# Fitting a Small Helical Binder to MraZ

The surface in question was a patch of strands, loops and a little helix on the bacterial transcriptional regulator MraZ. The strands carried several positively charged side chains, the helix added more, and one loop offered a run of small residues: serine, alanine and glycine.

The target sequence was: MEGETAWHIDLMGSYSHKVDAKGRLALPSQFRKVLPTDLVVTVDMKDQALRVFDQEDFNRWVDKFFVDRFGKYDSSSSQHEALKRKLKSRSMPVTIDSAGRIGLSKAQREKVGIDADVVIVGNTGYFEIWDAASFEQADDEIDLASFMQ

The starting design, a minibinder of 69 residues, was: STVKYFKDFLKAVEAINTPQSNKYAKGLRSLLEDFIEALEEGDEDAIAQSLFNLEEFQQDIIDYFEALQ

In silico complex, binder last:
């Protein structure tokens, strides 16, 4: 299906970085070269990591959640309204500063267990920010070779 | 010294005096302040991270101006 939504963000690689004492995280230079200045940080559906989108890809991600699960967003459904409110209220707009850093709210960091050491991981439509220890554990649970057997 | 090196680089970027070079200079000043603070506190992890950030940002600046030529 060639018509699947074209994501603006499409990034790869993993990078070990630290969140500083002021809650700021420097983004990899490879990411900064292609990212817009204004981004959205949210908590993923499993509360395991932060996801960072541009605004258009964030809107697409929210819409896709409803399409995949319900076929459409139903504005007359109190459940759909509550779900969208939850997704939006855990999301924060951020700006890449003049030094290539974004600020991560304490609430979001606490939600996914980020202290200082993080892994930044590229993805399609977004990139991820994981607590480094949590990433190692989650990554060790997936073995591509075994999965393809 | 490493501080002098980056201060000299900052001065060179400031001398270009274009909107983009001035934005880069603002970022360099902020990163250099973080590095100096880390040195004063003796926080080895902060020193290493702030130096890495300075070096990566410097390379971005160099790449930008080389692409203009």
């Amino acid at each position: 299906m060639e018509g699947e939504t074209a994501w603006h963000i499409d990034l790869m690689g993993s990078y070990s970085h630290k969140v500083d004492a002021k809650g700021r995280l420097a983004l990899p230079s490879q990411f900064r070269k292609v990212l817009p200045t204004d981004l959205v940080v949210t908590v993923d559906m499993k509360d395991q990591a932060l996801r960072v989108f541009d605004q258009e890809d964030f809107n697409r991600w929210v819409d896709k959640f409803f399409v995949d699960r319900f076929g459409k967003y139903d504005s007359s459904s109190s459940q759909h309204e509550a779900l969208k409110r939850k997704l939006k209220s855990r999301s924060m707009p951020v700006t890449i500063d003049s030094a290539g850093r974004i600020g991560l709210s304490k609430a979001q960091r606490e939600k996914v267990g980020i202290d200082a050491d993080v892994v930044i991981v590229g993805n399609t439509g977004y990139f991820e920010i994981w607590d480094a220890a949590s990433f190692e554990q989650a990554d060790d649970e997936i073995d591509l070779a075994s999965f393809m057997q | 010294s490493t501080v002098k090196y980056f201060k000299d680089f900052l001065k060179a970027v400031e001398a270009i005096n274009t909107p983009q070079s001035n934005k880069y200079a603002k970022g360099l000043r902020s990163l250099l302040e973080d590095f100096i603070e880390a040195l004063e506190e003796g926080d080895e992890d902060a020193i290493a991270q702030s130096l890495f950030n300075l070096e990566e940002f410097q390379q971005d600046i160099i790449d930008y101006f080389e692409a203009l030529q």

None of these binders was ever made or assayed; structures and outcomes alike were computed.

At the outset, the binder's second helix lay against target residues R24, S98, A99 and R101, while its third reached target K18, S29, R32, K33 and A99. A script chose the substitutions, and each variant was built on and compared with the best design so far, the parent.

## 1. D34Q/E37D/F57Q

As a variant of the starting design, D34Q/E37D/F57Q was predicted to be a weaker binder of MraZ. In the parent's second helix, D34 formed salt bridges with target R24 and R101, and E37 grazed target K22. In its third helix, F57 rested on target A99.

The variant could not be placed reliably on the target. Removing either a bridging charge or an aromatic ring might have hurt, but the substitutions came together and the blame could not be divided. The parent was kept.

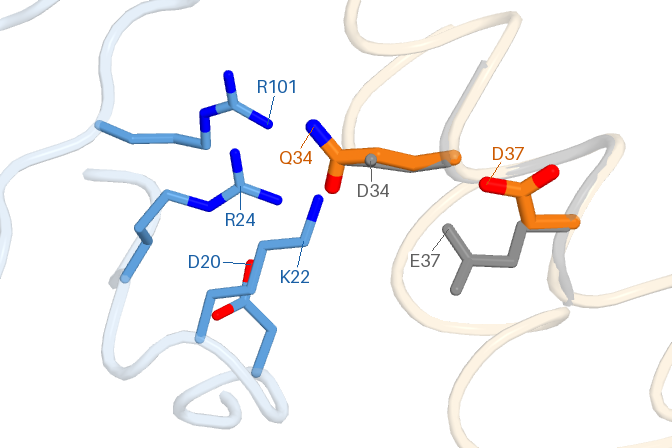
D34Q and E37D, laid onto the parent's pose, with old side chains gray, new ones orange, and target D20, K22, R24 and R101 blue. Only one of the repeated predictions is pictured each time, with dashes for its possible hydrogen bonds; the text follows the consensus of the predictions, so the two can differ.

## 2. L31F

It seemed that L31F left predicted affinity for the target lower. The binder's L31, in the second helix, had nestled against target A99 and R101, and with phenylalanine there was no dependable model of the complex. Both side chains are hydrophobic, so the trouble may have been shape, with a broad, rigid ring in a space that suited leucine. L31 stayed.

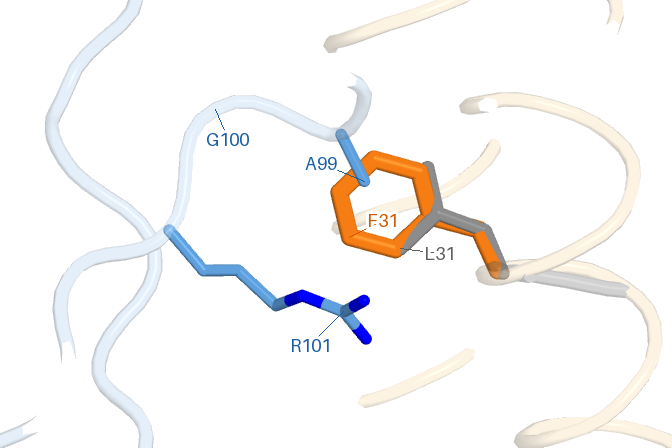
L31F, overlaid on the parent's pose, with target A99, G100 and R101.

## 3. D34E/N53W/D60E

Put simply, D34E/N53W/D60E was predicted to make this binder stick to the target far more tightly. Binder E34 kept the salt bridges to target R24 and R101 while escaping the like charge of target D20. In the third helix, N53 had only brushed target A26, whereas W53 spread across target D20, R24, A26 and R101. Binder E60, like the aspartate before it, lay against target S29 and paired with R32.

Elsewhere, binder S30 lost its hydrogen bond to target R101, and binder Q49 left target K18. The broad indole ring and the relief of repulsion plausibly outweighed those losses, though this variant could not separate their shares. It became the new parent.

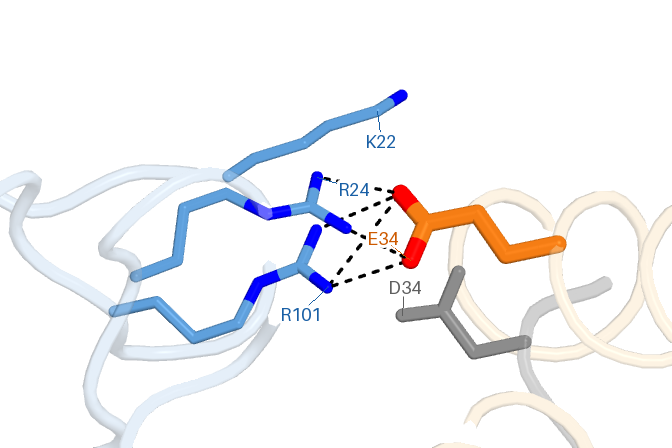
D34E with target K22, R24 and R101.

## 4. E60Y

For the E60Y variant, computed binding affinity declined steeply. The binder's tyrosine still lay against target S29 and now leaned on R32, but the salt bridge to that arginine was gone. Touching an arginine was apparently a poor replacement for pairing with its charge, and E60 was retained.

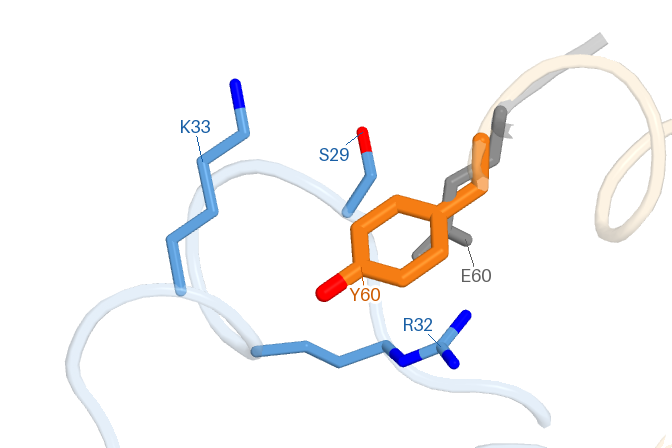
E60Y with target S29, R32 and K33.

## 5. L31D

In the L31D variant, the modelled bond with the target was much weaker than in the parent. Binder L31 had been sitting on target A99, and the variant found no convincing position. An alanine's methyl group offers a carboxylate nothing in return for the water it must shed, which probably made this a poor place for a charge. The leucine was kept.

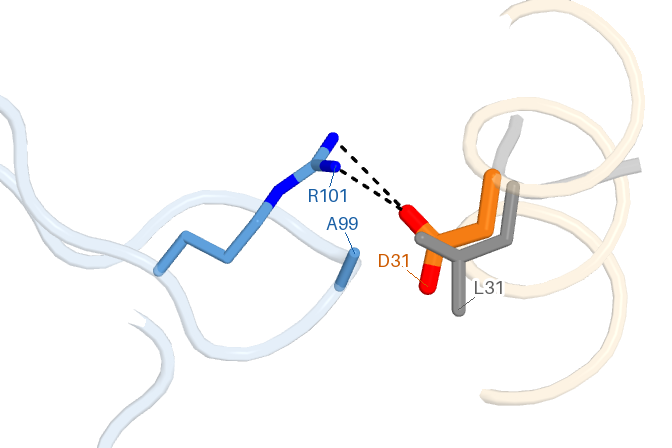
L31D with target A99 and R101.

## 6. K26L/G27L/E34H

As a variant of the parent, K26L/G27L/E34H was a far weaker binder in the prediction. All three positions lay in the binder's second helix, where K26 had leaned on target S98, G27 had skimmed target S98 and A99, and E34 had bridged target R24 and R101.

The new arrangement was too uncertain to read. Histidine, usually neutral, would not be expected to replace those salt bridges, and leucine at 27 might have crowded the target loop, but neither effect was isolated. All three substitutions were dropped.

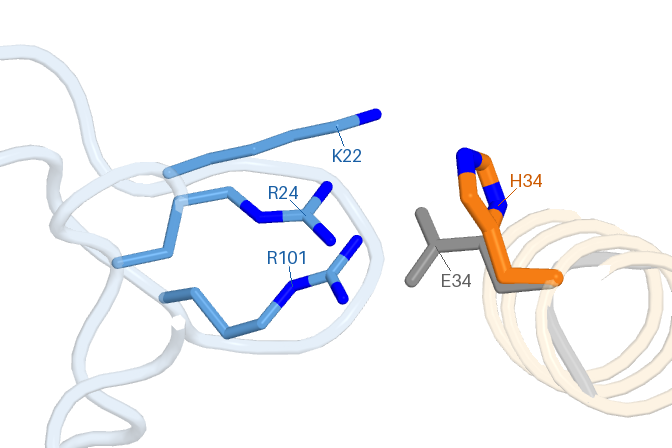
E34H, superimposed on the parent's pose, with target K22, R24 and R101.

## 7. Q49R

Q49R, it appeared, left the expected affinity much lower. Q49, in the binder's third helix, rested against target D20 in this parent, so an arginine might have looked like a natural partner for that acid. Yet no trustworthy complex emerged. One possible reading was that the wider neighborhood mattered, since target K18 was also close and could have repelled another positive charge. The glutamine remained.

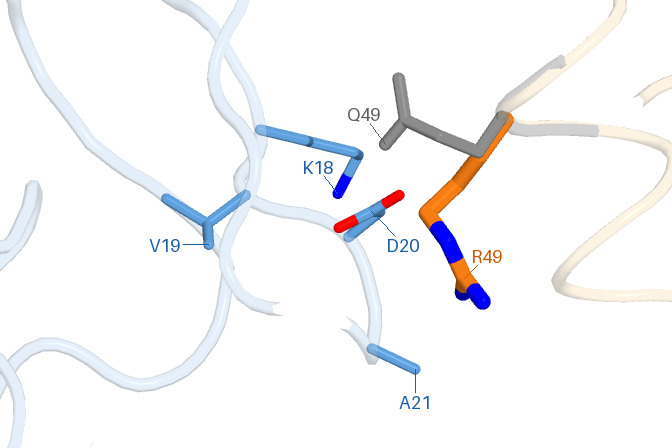
Q49R, laid onto the parent's pose, with target K18, V19, D20 and A21.

## 8. K26Q/S30D/Q49Y

In plain terms, K26Q/S30D/Q49Y loosened the binder's predicted hold on the target. Binder Q26 lay on target S98 as the lysine had. Binder S30 had made glancing contact with target S98 and R101, and D30 only grazed S98. Binder Y49 kept the contact with target D20 and added one with K18.

The larger change was at a residue that had not been substituted: binder W53 came away from target D20, R24 and R101. That lost packing may have accounted for the decline, although which substitution caused it was not established. The parent stood.

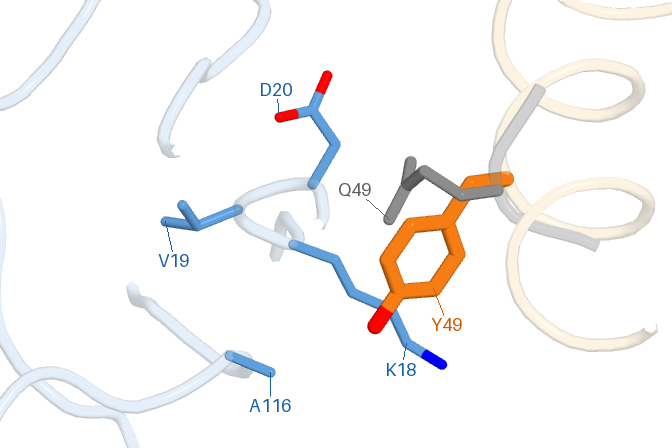
Q49Y with target K18, V19, D20 and A116.

## 9. F57V

For the F57V variant, predicted affinity fell sharply. F57 had reached from the binder's third helix to target A99, and with valine the binder had no well-defined placement. Valine is hydrophobic too, but it is shorter and less comfortable in a helix, so it probably could not cover the loop as the ring had. F57 stayed in the parent.

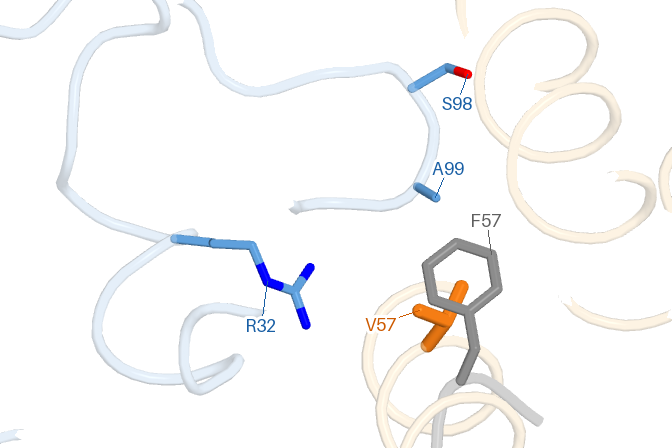
F57V with target R32, S98 and A99.

## 10. G27D

In the G27D variant, the computed attachment to the target was far weaker than in the parent. The binder's glycine had just touched target S98 and A99, and the aspartate variant yielded no reliable structure of the pair. Light contact need not mean spare room. The second helix may have passed so near the loop that a side chain could not fit, and the substitution was discarded.

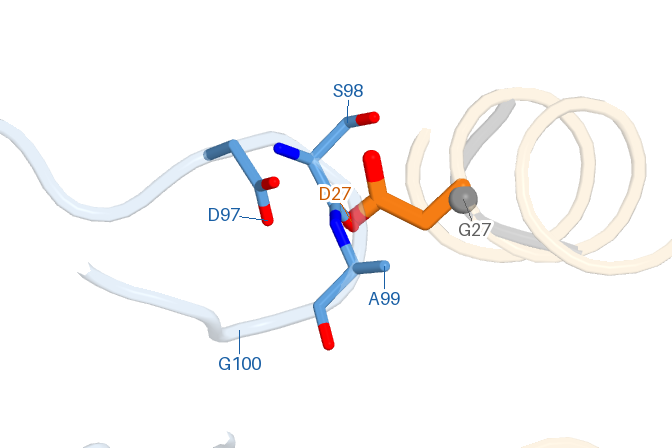
G27D, overlaid on the parent's pose, with target D97, S98, A99 and G100.

## 11. W53Q

Set against the parent, W53Q was predicted to be a weaker binder of the target. Binder Q53 made a hydrogen bond to target R101 but gave up the tryptophan's packing across target D20, R24, A26 and R101. Because this substitution came alone, it supported a contribution from W53 itself, most likely through the broad face that an indole can lay against alanine and arginine side chains. The tryptophan was kept.

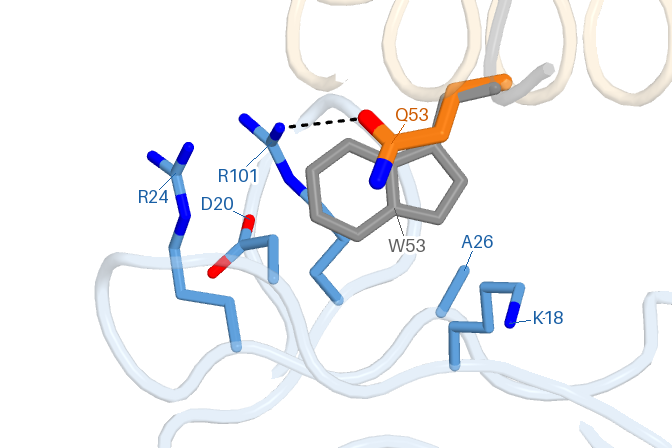
W53Q with target K18, D20, R24, A26 and R101.

## 12. S30D

It seemed that S30D left modelled affinity for the target higher. The serine, in the binder's second helix, had only skirted target S98 and R101, whereas the aspartate formed a hydrogen bond with S98. A carboxylate is a good acceptor, and that bond was the likely source of the gain.

The same substitution had made no such bond in variant 8, where its companions had apparently masked its value. This time D30 was carried forward in a new parent.

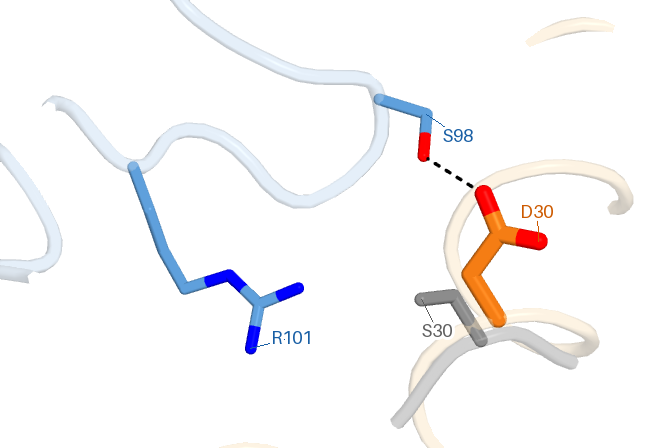
S30D with target S98 and R101.

## 13. E60Q

Put simply, E60Q was expected to make the binder stick much less tightly. Binder Q60 still rested on target S29, but a hydrogen bond to target R32 took the place of the salt bridge. Glutamine has nearly the shape of glutamate without its charge. Together with the tyrosine result, this pointed to negative charge as the valuable feature, and E60 remained.

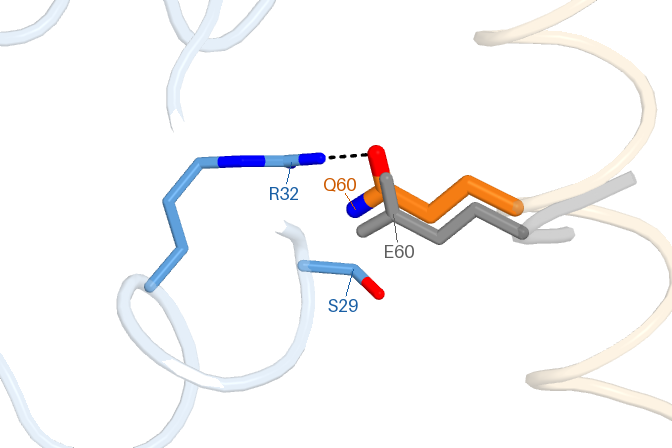
E60Q with target S29 and R32.

## 14. F57W

For the F57W variant, predicted binding affinity improved. Where the binder's phenylalanine had covered target A99, the tryptophan reached target R32 and S98 as well. A larger ring seemed to suit this loop of small residues, in keeping with the decline for valine and, less directly, for the combination containing glutamine. W57 became part of the parent.

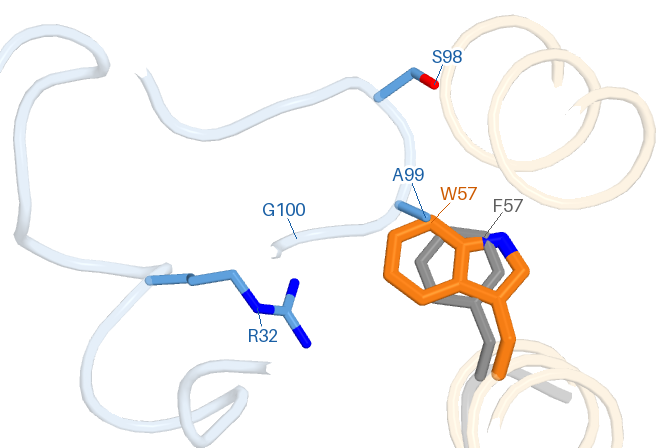
F57W with target R32, S98, A99 and G100.

## 15. F52E

In the F52E variant, the predicted bond with the target was stronger than in the parent. At this position in the binder's third helix, neither side chain made lasting contact with MraZ, so the contacts did not explain the result. Extra negative charge may have complemented the basic surface from a distance, but that was conjecture. E52 was carried forward.

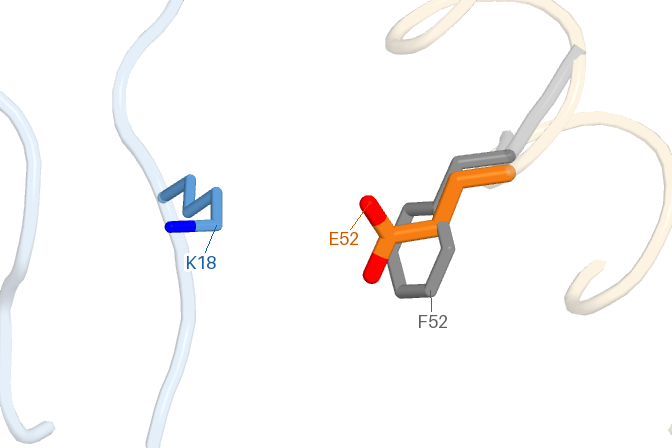
F52E with target K18.

## 16. G27P

As a variant of that new parent, G27P was computed to be a much weaker binder. Binder G27 had lightly touched target S98 and A99, and with proline the binder's position became uncertain. Proline adds bulk and lacks the backbone hydrogen that helps hold a helix together, so it could have both crowded the loop and distorted the second helix. The glycine stayed.

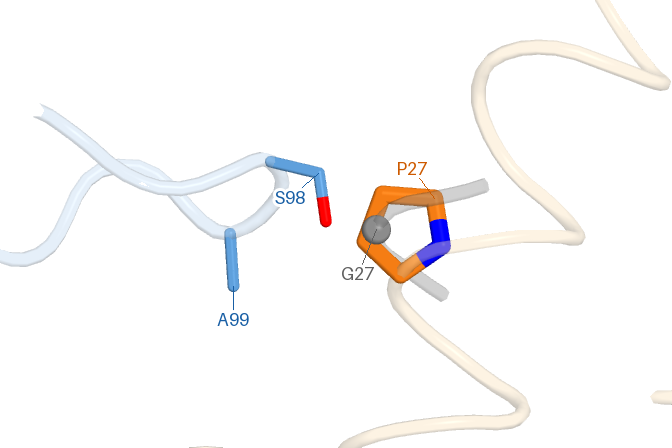
G27P with target S98 and A99.

## 17. G27Y

It appeared that G27Y left predicted affinity far lower. The binder's glycine had again been skimming target S98 and A99, and no credible placement was found with tyrosine. An acid, a proline and an aromatic ring had now each fared badly here, which suggested lack of space as the common cause. The parent was unchanged.

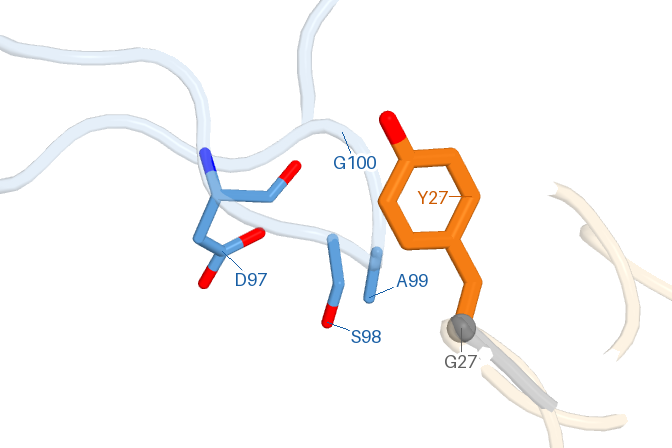
G27Y, superimposed on the parent's pose, with target D97, S98, A99 and G100.

## What MraZ wanted from a binder

The best design overall was variant 15, with the sequence: STVKYFKDFLKAVEAINTPQSNKYAKGLRDLLEEFIEALEEGDEDAIAQSLEWLEEWQQEIIDYFEALQ

It carried S30D/D34E/F52E/N53W/F57W/D60E and was predicted to bind far better than the starting design, with a confidently modelled interface.

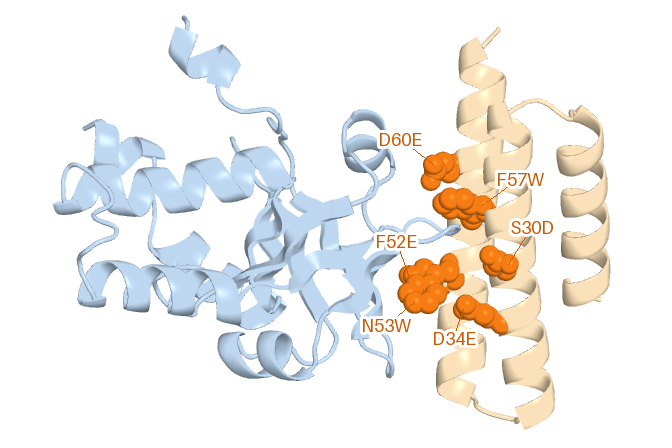
The whole final complex, with the target pale blue, the binder pale orange, and side chains that differ from the start as orange spheres.

The predictions favored acids placed against particular partners. Binder E34 paired with target R24 and R101, binder E60 paired with target R32, and binder D30 hydrogen-bonded to target S98. The case for charge was clearest at position 60, since position 34 was never substituted alone. Glutamate was also preferred to phenylalanine at binder position 52, without a steady contact to explain it.

The predictions also favored large aromatic rings on the binder's third helix. W53 covered target D20, R24, A26 and R101, while W57 covered target S98 and A99, its contact with R32 not persisting in the final model. From the second helix, binder L31 met target A99 and binder K26 met target S98, with glycine preferred at binder position 27.

The choices to avoid on the binder, as far as these predictions went, were added bulk at 27, phenylalanine or aspartate at 31, arginine at 49, small replacements for the rings at 53 and 57, and a neutral side chain at 60.